User: A lone phenylalanine stands among the leucines and lysines of this site on a DegV family EDD domain protein from the Terrabacteria group.

Target: MKVVLVAESGADIPKEIAEKEGIYIVPMHVTFDGETKDDGTFPASNIIDYFEKSLKIPKTSGSTIVDFDYIFDRIHEDHPEAHILYLAYSSVTTCAYGCAQIAMENRDYITAIDTKLYSIGQGQVLVRMAELLREHPEWGIEEAVSAAKDLIARGHMSFIPKTLAFLVAGGRVSNAKALLAGVLLLHPCIEAKDGHLVAGKNYRGKMNRVIYKMMNDFLVNNAIARDEVWCCTTVGFDETLKPEVEEYLHNQGVEKVRWSQCGGVITTHGGPSAFGIAGFRTK

Starting 65-residue minibinder: MKKYEGMTMKETIELMDELTPIYLKMLLKLPIRSKEFIRILLEFERIIDEIRDVYDRAKEEEARQ

Computed backbone of the complex, before any changes:
């Protein structure tokens, strides 16, 4: 393996896919009443249980220098001849990218690229890169970087929270009271734009109808390639909707629909019962 | 039980539009992250979901006419 991929846990890559493709995951962190836990070591439902009992929302923090030191050293031990390609969670909202750069100072086998994406928007870049590396075993880091930059440039993601409580509390969307004034009766579509989480179009209606309007707009307005689309959900999303979502997307020409369950960090910001979609723009 | 049952589609829209500025006014006076802010926001969201269920049933009934 000439190139080894790294992402933070906030990429929401399904664990079985990360293990199968050899993608290394650096934990981000969630703090409950002063106790910090690694994302991925507890079920995301703990976030919702904590909120229901206390009306408190935990705090999140990015991967640290020590987290990156550990992962980079482990990869180098496992794959001494490999170059590490770290495809990062957007640096706009977390210090993880900067912490990784400090960890890289003493290691000349690592390249880092900010994806400017989140959750499965970031995760789809990692998974597609893993597939490309498997299809092109002759690739070194130069070919891998070129492909990753193309995927990042074409990557899109959107999601709709069921409740605004978590986004407002989390502080990752600026001017929370002004946002609330504009969207209280609505479902805002949250997007990644130049690495920032921004509110885009607002949708009126029940969540179970709104997601279809959002999916249509996502596919059309971003010219999403129909070979593959990722969907993601947070704990509490109505599982009976998933077959209907898949049927809808297939009717829109999508060949493959993939699913991810969001981890603790993303659930802390998105709240329960959220729905998201990611894909790549056509060339 | 079924608090808003029997309302027409128009009546549900009017009720939601009536409630929204009332709740917004309360929320804008409260500190973000306070328990009162969160409780009132969640209450509004639950009420709107209930009214939207009634809207959907009224829409189905009108479609059968």
């Amino acid at each position: 393996m000439k190139v080894v991929l790294v992402a933070e846990s906030g990429a929401d890559i399904p664990k079985e896919i990360a293990e199968k493709e050899g993608i290394y995951i650096v934990p981000m962190h969630v703090t409950f009443d002063g106790e910090t836990k690694d994302d991925g070591t507890f079920p995301a439902s703990n976030i919702i249980d904590y909120f229901e009992k206390s009306l408190k929302i935990p705090k999140t923090s990015g991967s640290t220098i020590v987290d990156f030191d550990y992962i980079f050293d482990r990869i180098h031990e496992d794959h001494p001849e490999a170059h590490i390609l770290y495809l990062a969670y957007s640096s706009v909202t977390t210090c993880a990218y900067g912490c990784a750069q400090i960890a890289m100072e003493n290691r000349d086998y690592i390249t880092a690229i900010d994806t400017k994406l989140y959750s499965i928007g970031q995760g789809q870049v990692l998974v597609r890169m893993a597939e490309l590396l498997r299809e092109h075993p002759e690739w070194g880091i130069e070919e891998a970087v070129s492909a990753a930059k193309d995927l990042i440039a074409r990557g899109h993601m959107s999601f709709i929270p069921k409740t605004l409580a978590f986004l407002v509390a989390g502080g990752r969307v600026s001017n929370a009271k002004a946002l609330l004034a504009g969207v209280l009766l609505l479902h805002p579509c949250i997007e990644a734009k130049d690495g920032h989480l921004v509110a885009g179009k607002n949708y009126r209606g029940k969540m179970n109808r709104v997601i279809y309007k959002m999916m249509n707009d996502f596919l059309v307005n971003n010219a999403i390639a129909r070979d593959e689309v990722w969907c993601c959900t947070t704990v509490g999303f109505d599982e009976t909707l998933k077959p209907e979502v898949e049927e809808y997307l297939h009717n829109q020409g999508v060949e493959k629909v993939r699913w991810s369950q969001c981890g603790g960090v993303i659930t802390t910001h998105g709240g329960p019962s959220a729905f998201g979609i990611a894909g790549f723009r056509t060339k | 039980m079924k608090k808003y049952e029997g309302m027409t589609m128009k009546e549900t829209i009017e009720l939601m539009d009536e409630l929204t500025p009332i709740y917004l006014k309360m929320l804008l006076k409260l500190p973000i992250r306070s328990k009162e802010f969160i409780r009132i926001l969640l209450e509004f969201e639950r009420i709107i979901d209930e009214i939207r269920d009634v809207y959907d049933r009224a829409k189905e009934e009108e479609a059968r006419q």

How are swaps in the binder judged?

Expert: Each swap's effect is inferred from a predicted complex, so structures and outcomes alike are computed, not measured. Every variant is built on and compared with the template, the best design so far.

User: Thr20 and Tyr23, in the binder's first helix, graze target Leu184, and Thr20 also Leu185. Is Thr20Ile with Tyr23Phe predicted to be deleterious to binding?

Expert: Yes, deleterious. The variant has no reliable placement, so contacts cannot say whether either lost hydroxyl matters.

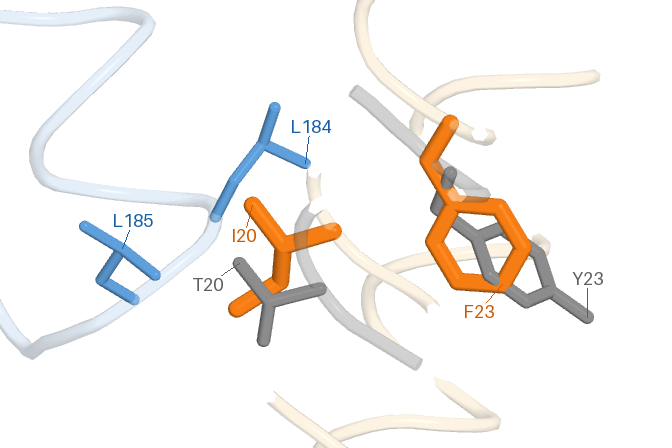
Thr20Ile and Tyr23Phe beside target Leu184 and Leu185, with old side chains gray, new ones orange and target residues blue. Each close-up shows one of several predicted models, with close polar atoms joined by dashes; the text follows the consensus of the predictions, so the two can differ.

User: Asp53, in the second helix, forms a salt bridge with target Lys206. Does Asp53Val raise affinity?

Expert: No, predicted affinity falls. The pose is uncertain, but losing the charge pair is a plausible cause.

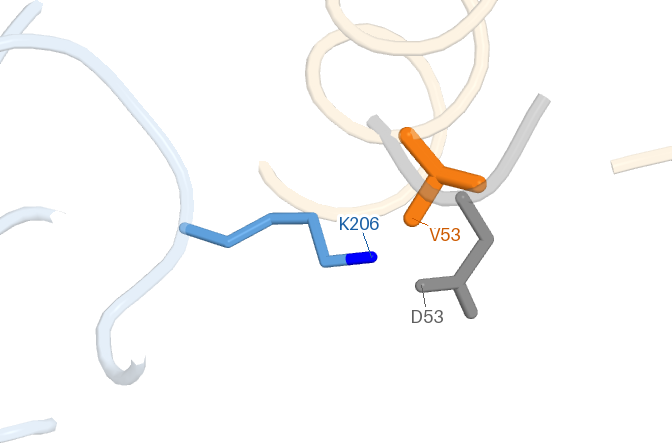
Asp53Val beside target Lys206.

User: First-helix Leu27 rests against target Leu180 and Leu184. Is Leu27Tyr a predicted improvement?

Expert: No, a step backward, with no dependable pose. A bulky, polar-tipped ring may fit these leucines poorly.

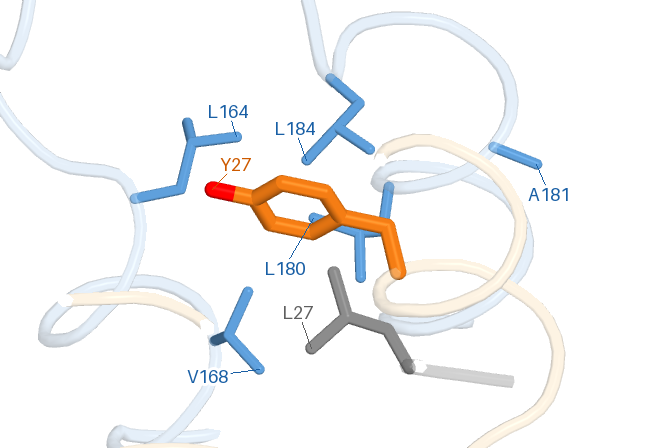
Leu27Tyr, overlaid on the template's pose, near target Leu180 and Leu184.

User: Thr20 skims target Leu184 and Leu185, while second-helix Lys35 meets target Leu55. Should Thr20Trp with Lys35Gln keep, gain or lose binding?

Expert: It is expected to lose binding. Its position is unresolved; tryptophan may crowd the leucines, though either swap could be responsible.

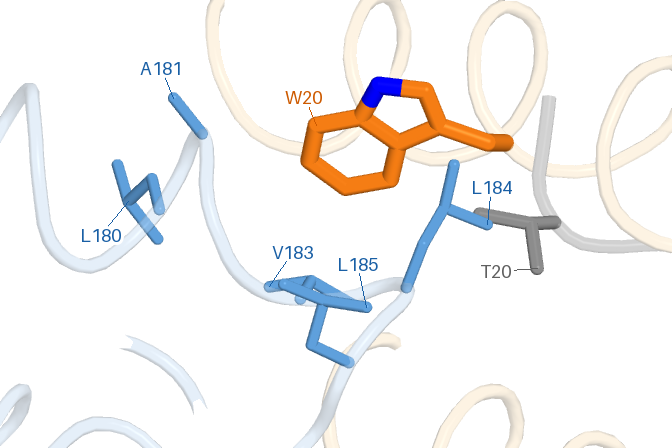
Thr20Trp near target Leu184 and Leu185.

User: Leu27 covers target Leu180 and Leu184, and Arg33, in the binder's loop, hydrogen-bonds to target Ala169's backbone. Does Leu27Phe with Arg33Lys gain or lose affinity?

Expert: It loses predicted affinity and docks unconvincingly. A ring may again be awkward at 27, or lysine may miss arginine's hydrogen bond.

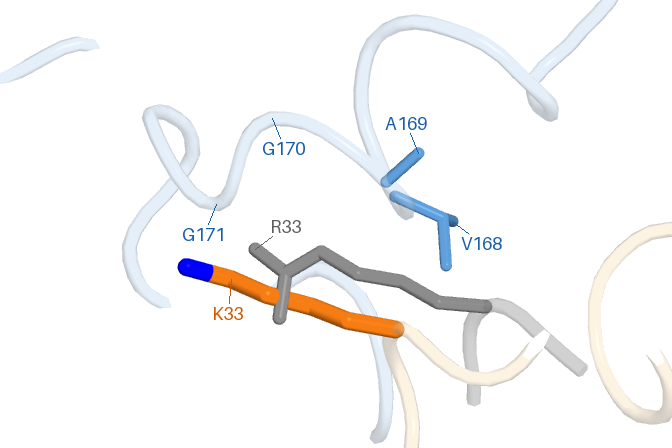
Arg33Lys near target Val168 and Ala169.

User: In the first helix, Asp17 brushes target Leu185 and Arg204, and Leu24 lies against target Ala181 and Leu184. Estimate whether Asp17Ala with Leu24Phe improves, impairs or maintains binding.

Expert: It severely impairs predicted binding, leaving no trustworthy pose. Extra bulk, or removing an acid near arginine, could contribute.

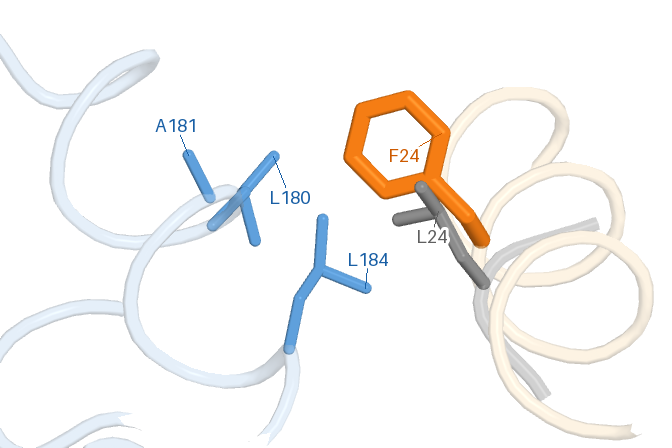
Leu24Phe near target Leu180, Ala181 and Leu184.

User: Leu24 has those same partners, and second-helix Ile38 touches target Phe51 and Leu55. Is Leu24Trp with Ile38Leu deleterious?

Expert: Yes, the prediction worsens. Tryptophan may be too large, but with paired swaps and an unsettled pose, that is conjecture.

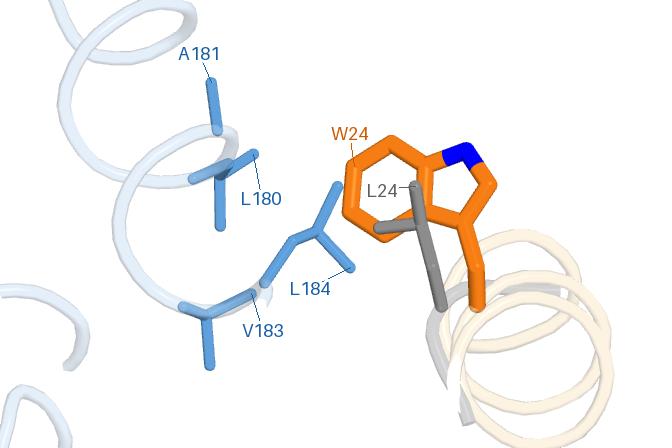
Leu24Trp near target Ala181 and Leu184.

User: First-helix Ile13 has no steady partner, while second-helix Asp56 forms a salt bridge with target Arg209. Does Ile13Glu with Asp56Tyr raise affinity?

Expert: Yes, predicted affinity improves greatly, and this becomes the template. Tyr56 lies against target Lys206 and Arg209, and Glu13 just reaches target Arg204. The ring may suit those long side chains, and the acid their positive surroundings, but the credit cannot be divided.

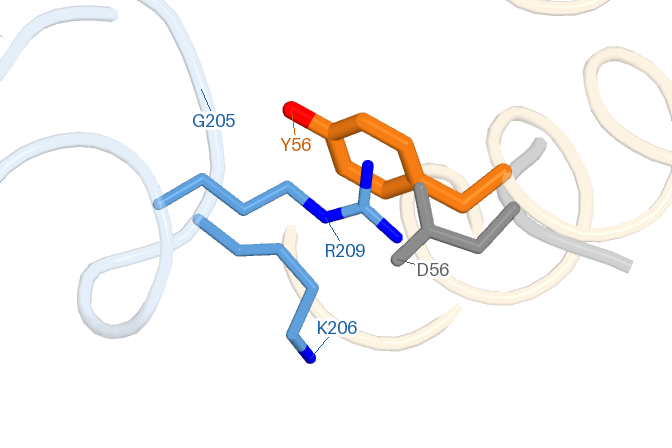
Asp56Tyr beside target Lys206 and Arg209.

User: Second-helix Phe44 and Ile48 both contact target Leu185, and Phe44 also Leu184. Is Phe44Tyr with Ile48Trp predicted to improve on the template?

Expert: No, it is a large step backward, without a credible pose. This greasy patch may tolerate little added bulk or polarity.

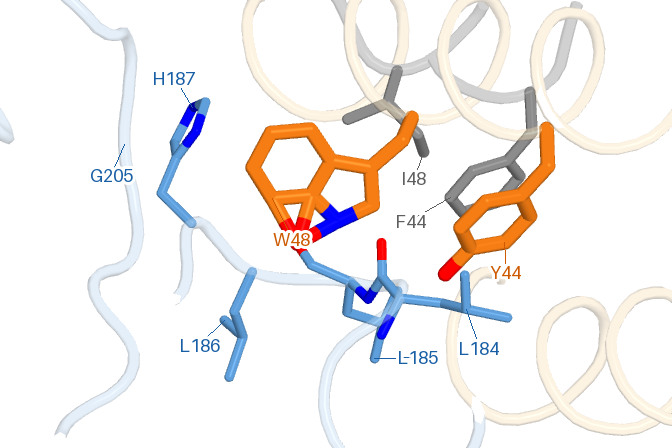
Phe44Tyr and Ile48Trp near target Leu184 and Leu185.

User: The binder's loop residue Ile32 now leans on target Lys177. Should Ile32Val keep, gain or lose binding?

Expert: It is expected to gain binding, and is carried forward. Val32 touches target Val168 as well as Lys177. Binder Arg33 gains a hydrogen bond to target Ile57's backbone and contact with target Lys59, although binder Leu27 leaves target Leu180. A smaller side chain may let the loop settle closer.

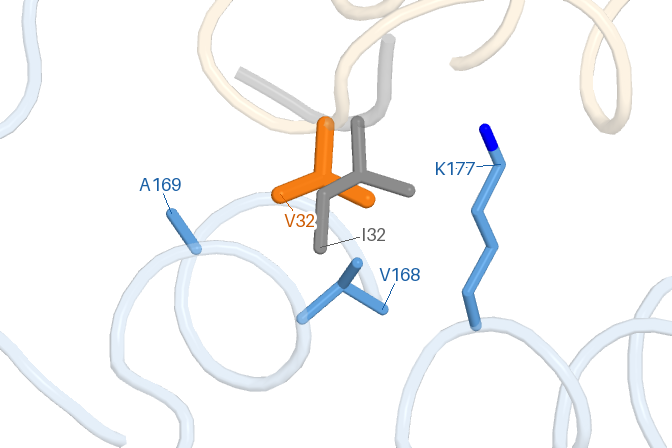
Ile32Val near target Val168 and Lys177.

User: Ile38 touches target Phe51 and Leu55. Further along that helix, Arg52 hydrogen-bonds to the target backbone at Leu185 and Gly205, close to positively charged Arg204. Does Ile38Phe with Arg52Trp gain or lose affinity?

Expert: It gains predicted affinity, and both swaps join the template. Phe38 keeps the old partners and adds target Ile57, Ala165 and Ala169. Trp52 gives up the hydrogen bonds and lies along target Arg204, Gly205 and Lys206. Fuller packing, relief of charge repulsion, or both could explain it.

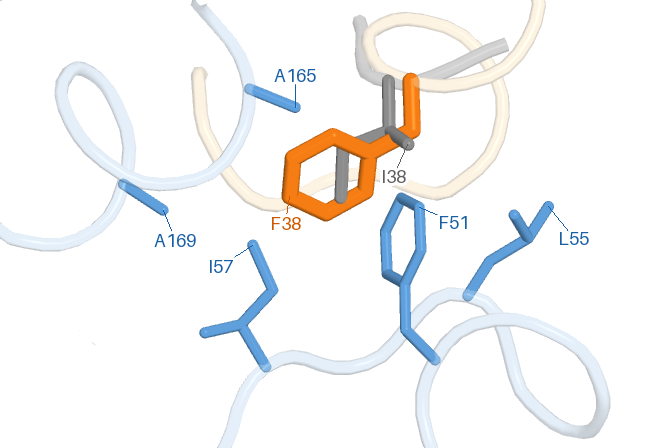
Ile38Phe among target Phe51, Leu55, Ile57, Ala165 and Ala169.

User: Second-helix Leu42 also meets target Phe51. Does Leu42Arg improve, impair or maintain binding?

Expert: It roughly maintains predicted binding, so the template stays. Arg42 forms a salt bridge with target Glu52, perhaps offsetting the lost packing.

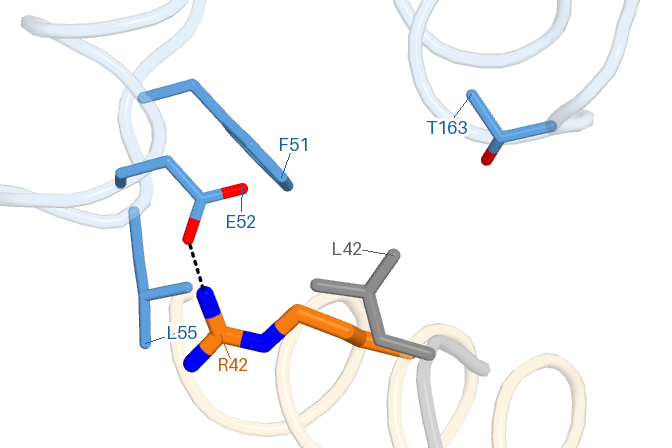
Leu42Arg near target Phe51 and Glu52.

User: Binder Glu13 now forms a salt bridge with target Arg204. Is Glu13Asp deleterious?

Expert: No, it is predicted to be neutral, and Glu13 remains. The shorter acid makes the same bridge, suggesting that length matters little here.

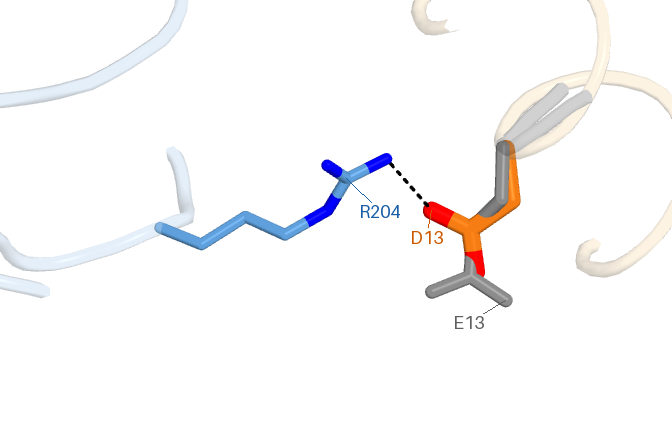
Glu13Asp beside target Arg204.

User: Glu13 has that bridge, and second-helix Glu45 hydrogen-bonds to target Thr163 and the backbone of target Leu164. Does Glu13Leu with Glu45Lys raise affinity?

Expert: No, predicted affinity drops sharply. Leu13 only grazes target Arg204, Lys45 scarcely reaches target Lys162, Leu184 and His187, and binder Leu41 loses target Leu164. Leucine cannot pair charges, and lysine's side chain cannot accept hydrogen bonds, so either loss may matter.

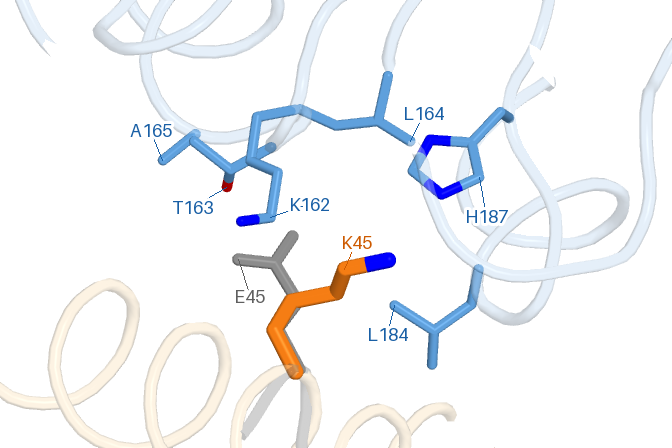
Glu45Lys near target Lys162, Thr163 and Leu164.

User: Leu24 now contacts target Leu180, Ala181 and Leu184, and Ile48 contacts target Leu185. Is Leu24Phe with Ile48Leu a predicted improvement?

Expert: No, it is far worse. Both positions keep their partners, while binder Phe44 loses target Leu185. Shape may matter, but the contacts hardly explain so large a drop.

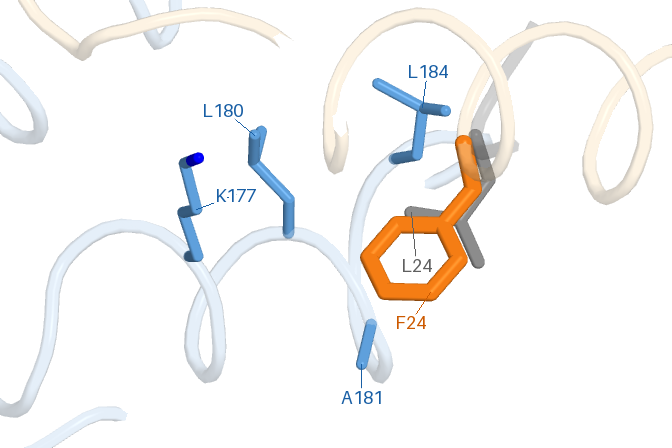
Leu24Phe beside target Leu180, Ala181 and Leu184.

User: Val32 now sits against target Val168 and Ala176, while second-helix Glu43 has no lasting contact. Should Val32Thr with Glu43Asp keep, gain or lose binding?

Expert: It is expected to keep it, and the template is unchanged. Thr32 retains only target Val168, and Asp43 stays free. Threonine's valine-like shape probably suffices.

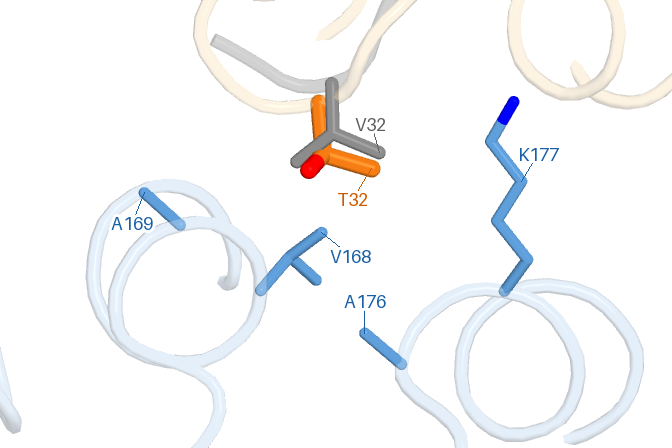
Val32Thr near target Val168 and Ala176.

User: Leu27 again touches both target Leu180 and Leu184. Does Leu27Lys gain or lose affinity?

Expert: It loses predicted affinity heavily. Lys27 merely brushes target Leu180 and Val183, and binder Leu24, Leu28 and Val32 lose target Leu180, Lys177 and Ala176 respectively. Together with the ring variants, this suggests the position needs a nonpolar side chain of leucine's shape.

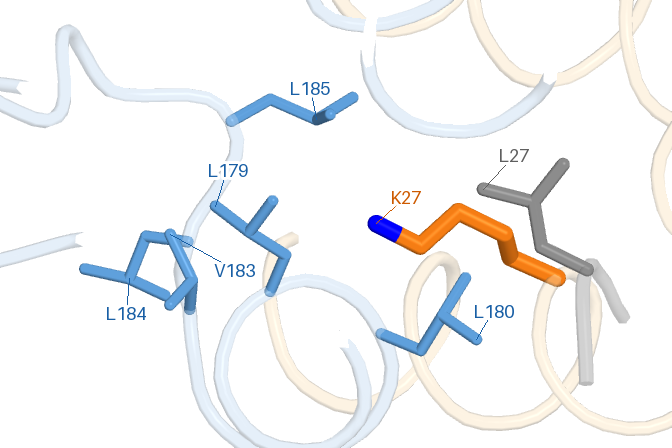
Leu27Lys near target Leu180, Val183 and Leu184.

User: Which design comes out best overall?

Expert: The one carrying Ile13Glu, Ile32Val, Ile38Phe, Arg52Trp and Asp56Tyr. It is predicted to be far better than the start, with a confidently modelled interface.

Final sequence: MKKYEGMTMKETEELMDELTPIYLKMLLKLPVRSKEFFRILLEFERIIDEIWDVYYRAKEEEARQ

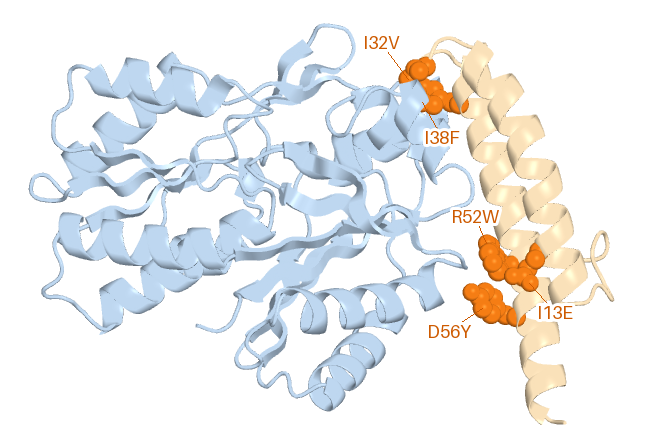
The final complex, with the target pale blue, the binder pale orange and side chains that differ from the start as orange spheres.

User: What does this target want from a binder?

Expert: The predictions favor a close nonpolar fit over target Leu180, Leu184 and Leu185, supplied by binder Met16, Leu24, Leu27, Phe44 and Ile48. They favor a small branched residue at binder position 32, and a design with Phe38 spanning from target Phe51 to Ala169.

Along the target's basic stretch from Arg204 to Arg209, the favored design combines rings at binder positions 52 and 56 with acids at 13, 17 and 53. All the added rings arrive in paired swaps, so their individual worth is uncertain. Binder Arg33 and Glu45 supply hydrogen bonds to the target backbone, while position 42 accepts leucine or arginine, and 13 either acid.

The predictions argue most directly against tyrosine or lysine at 27 and valine in place of Asp53. Paired swaps also caution against rings at 24, more bulk at 20, 44 or 48, and reversing the charge of Glu45.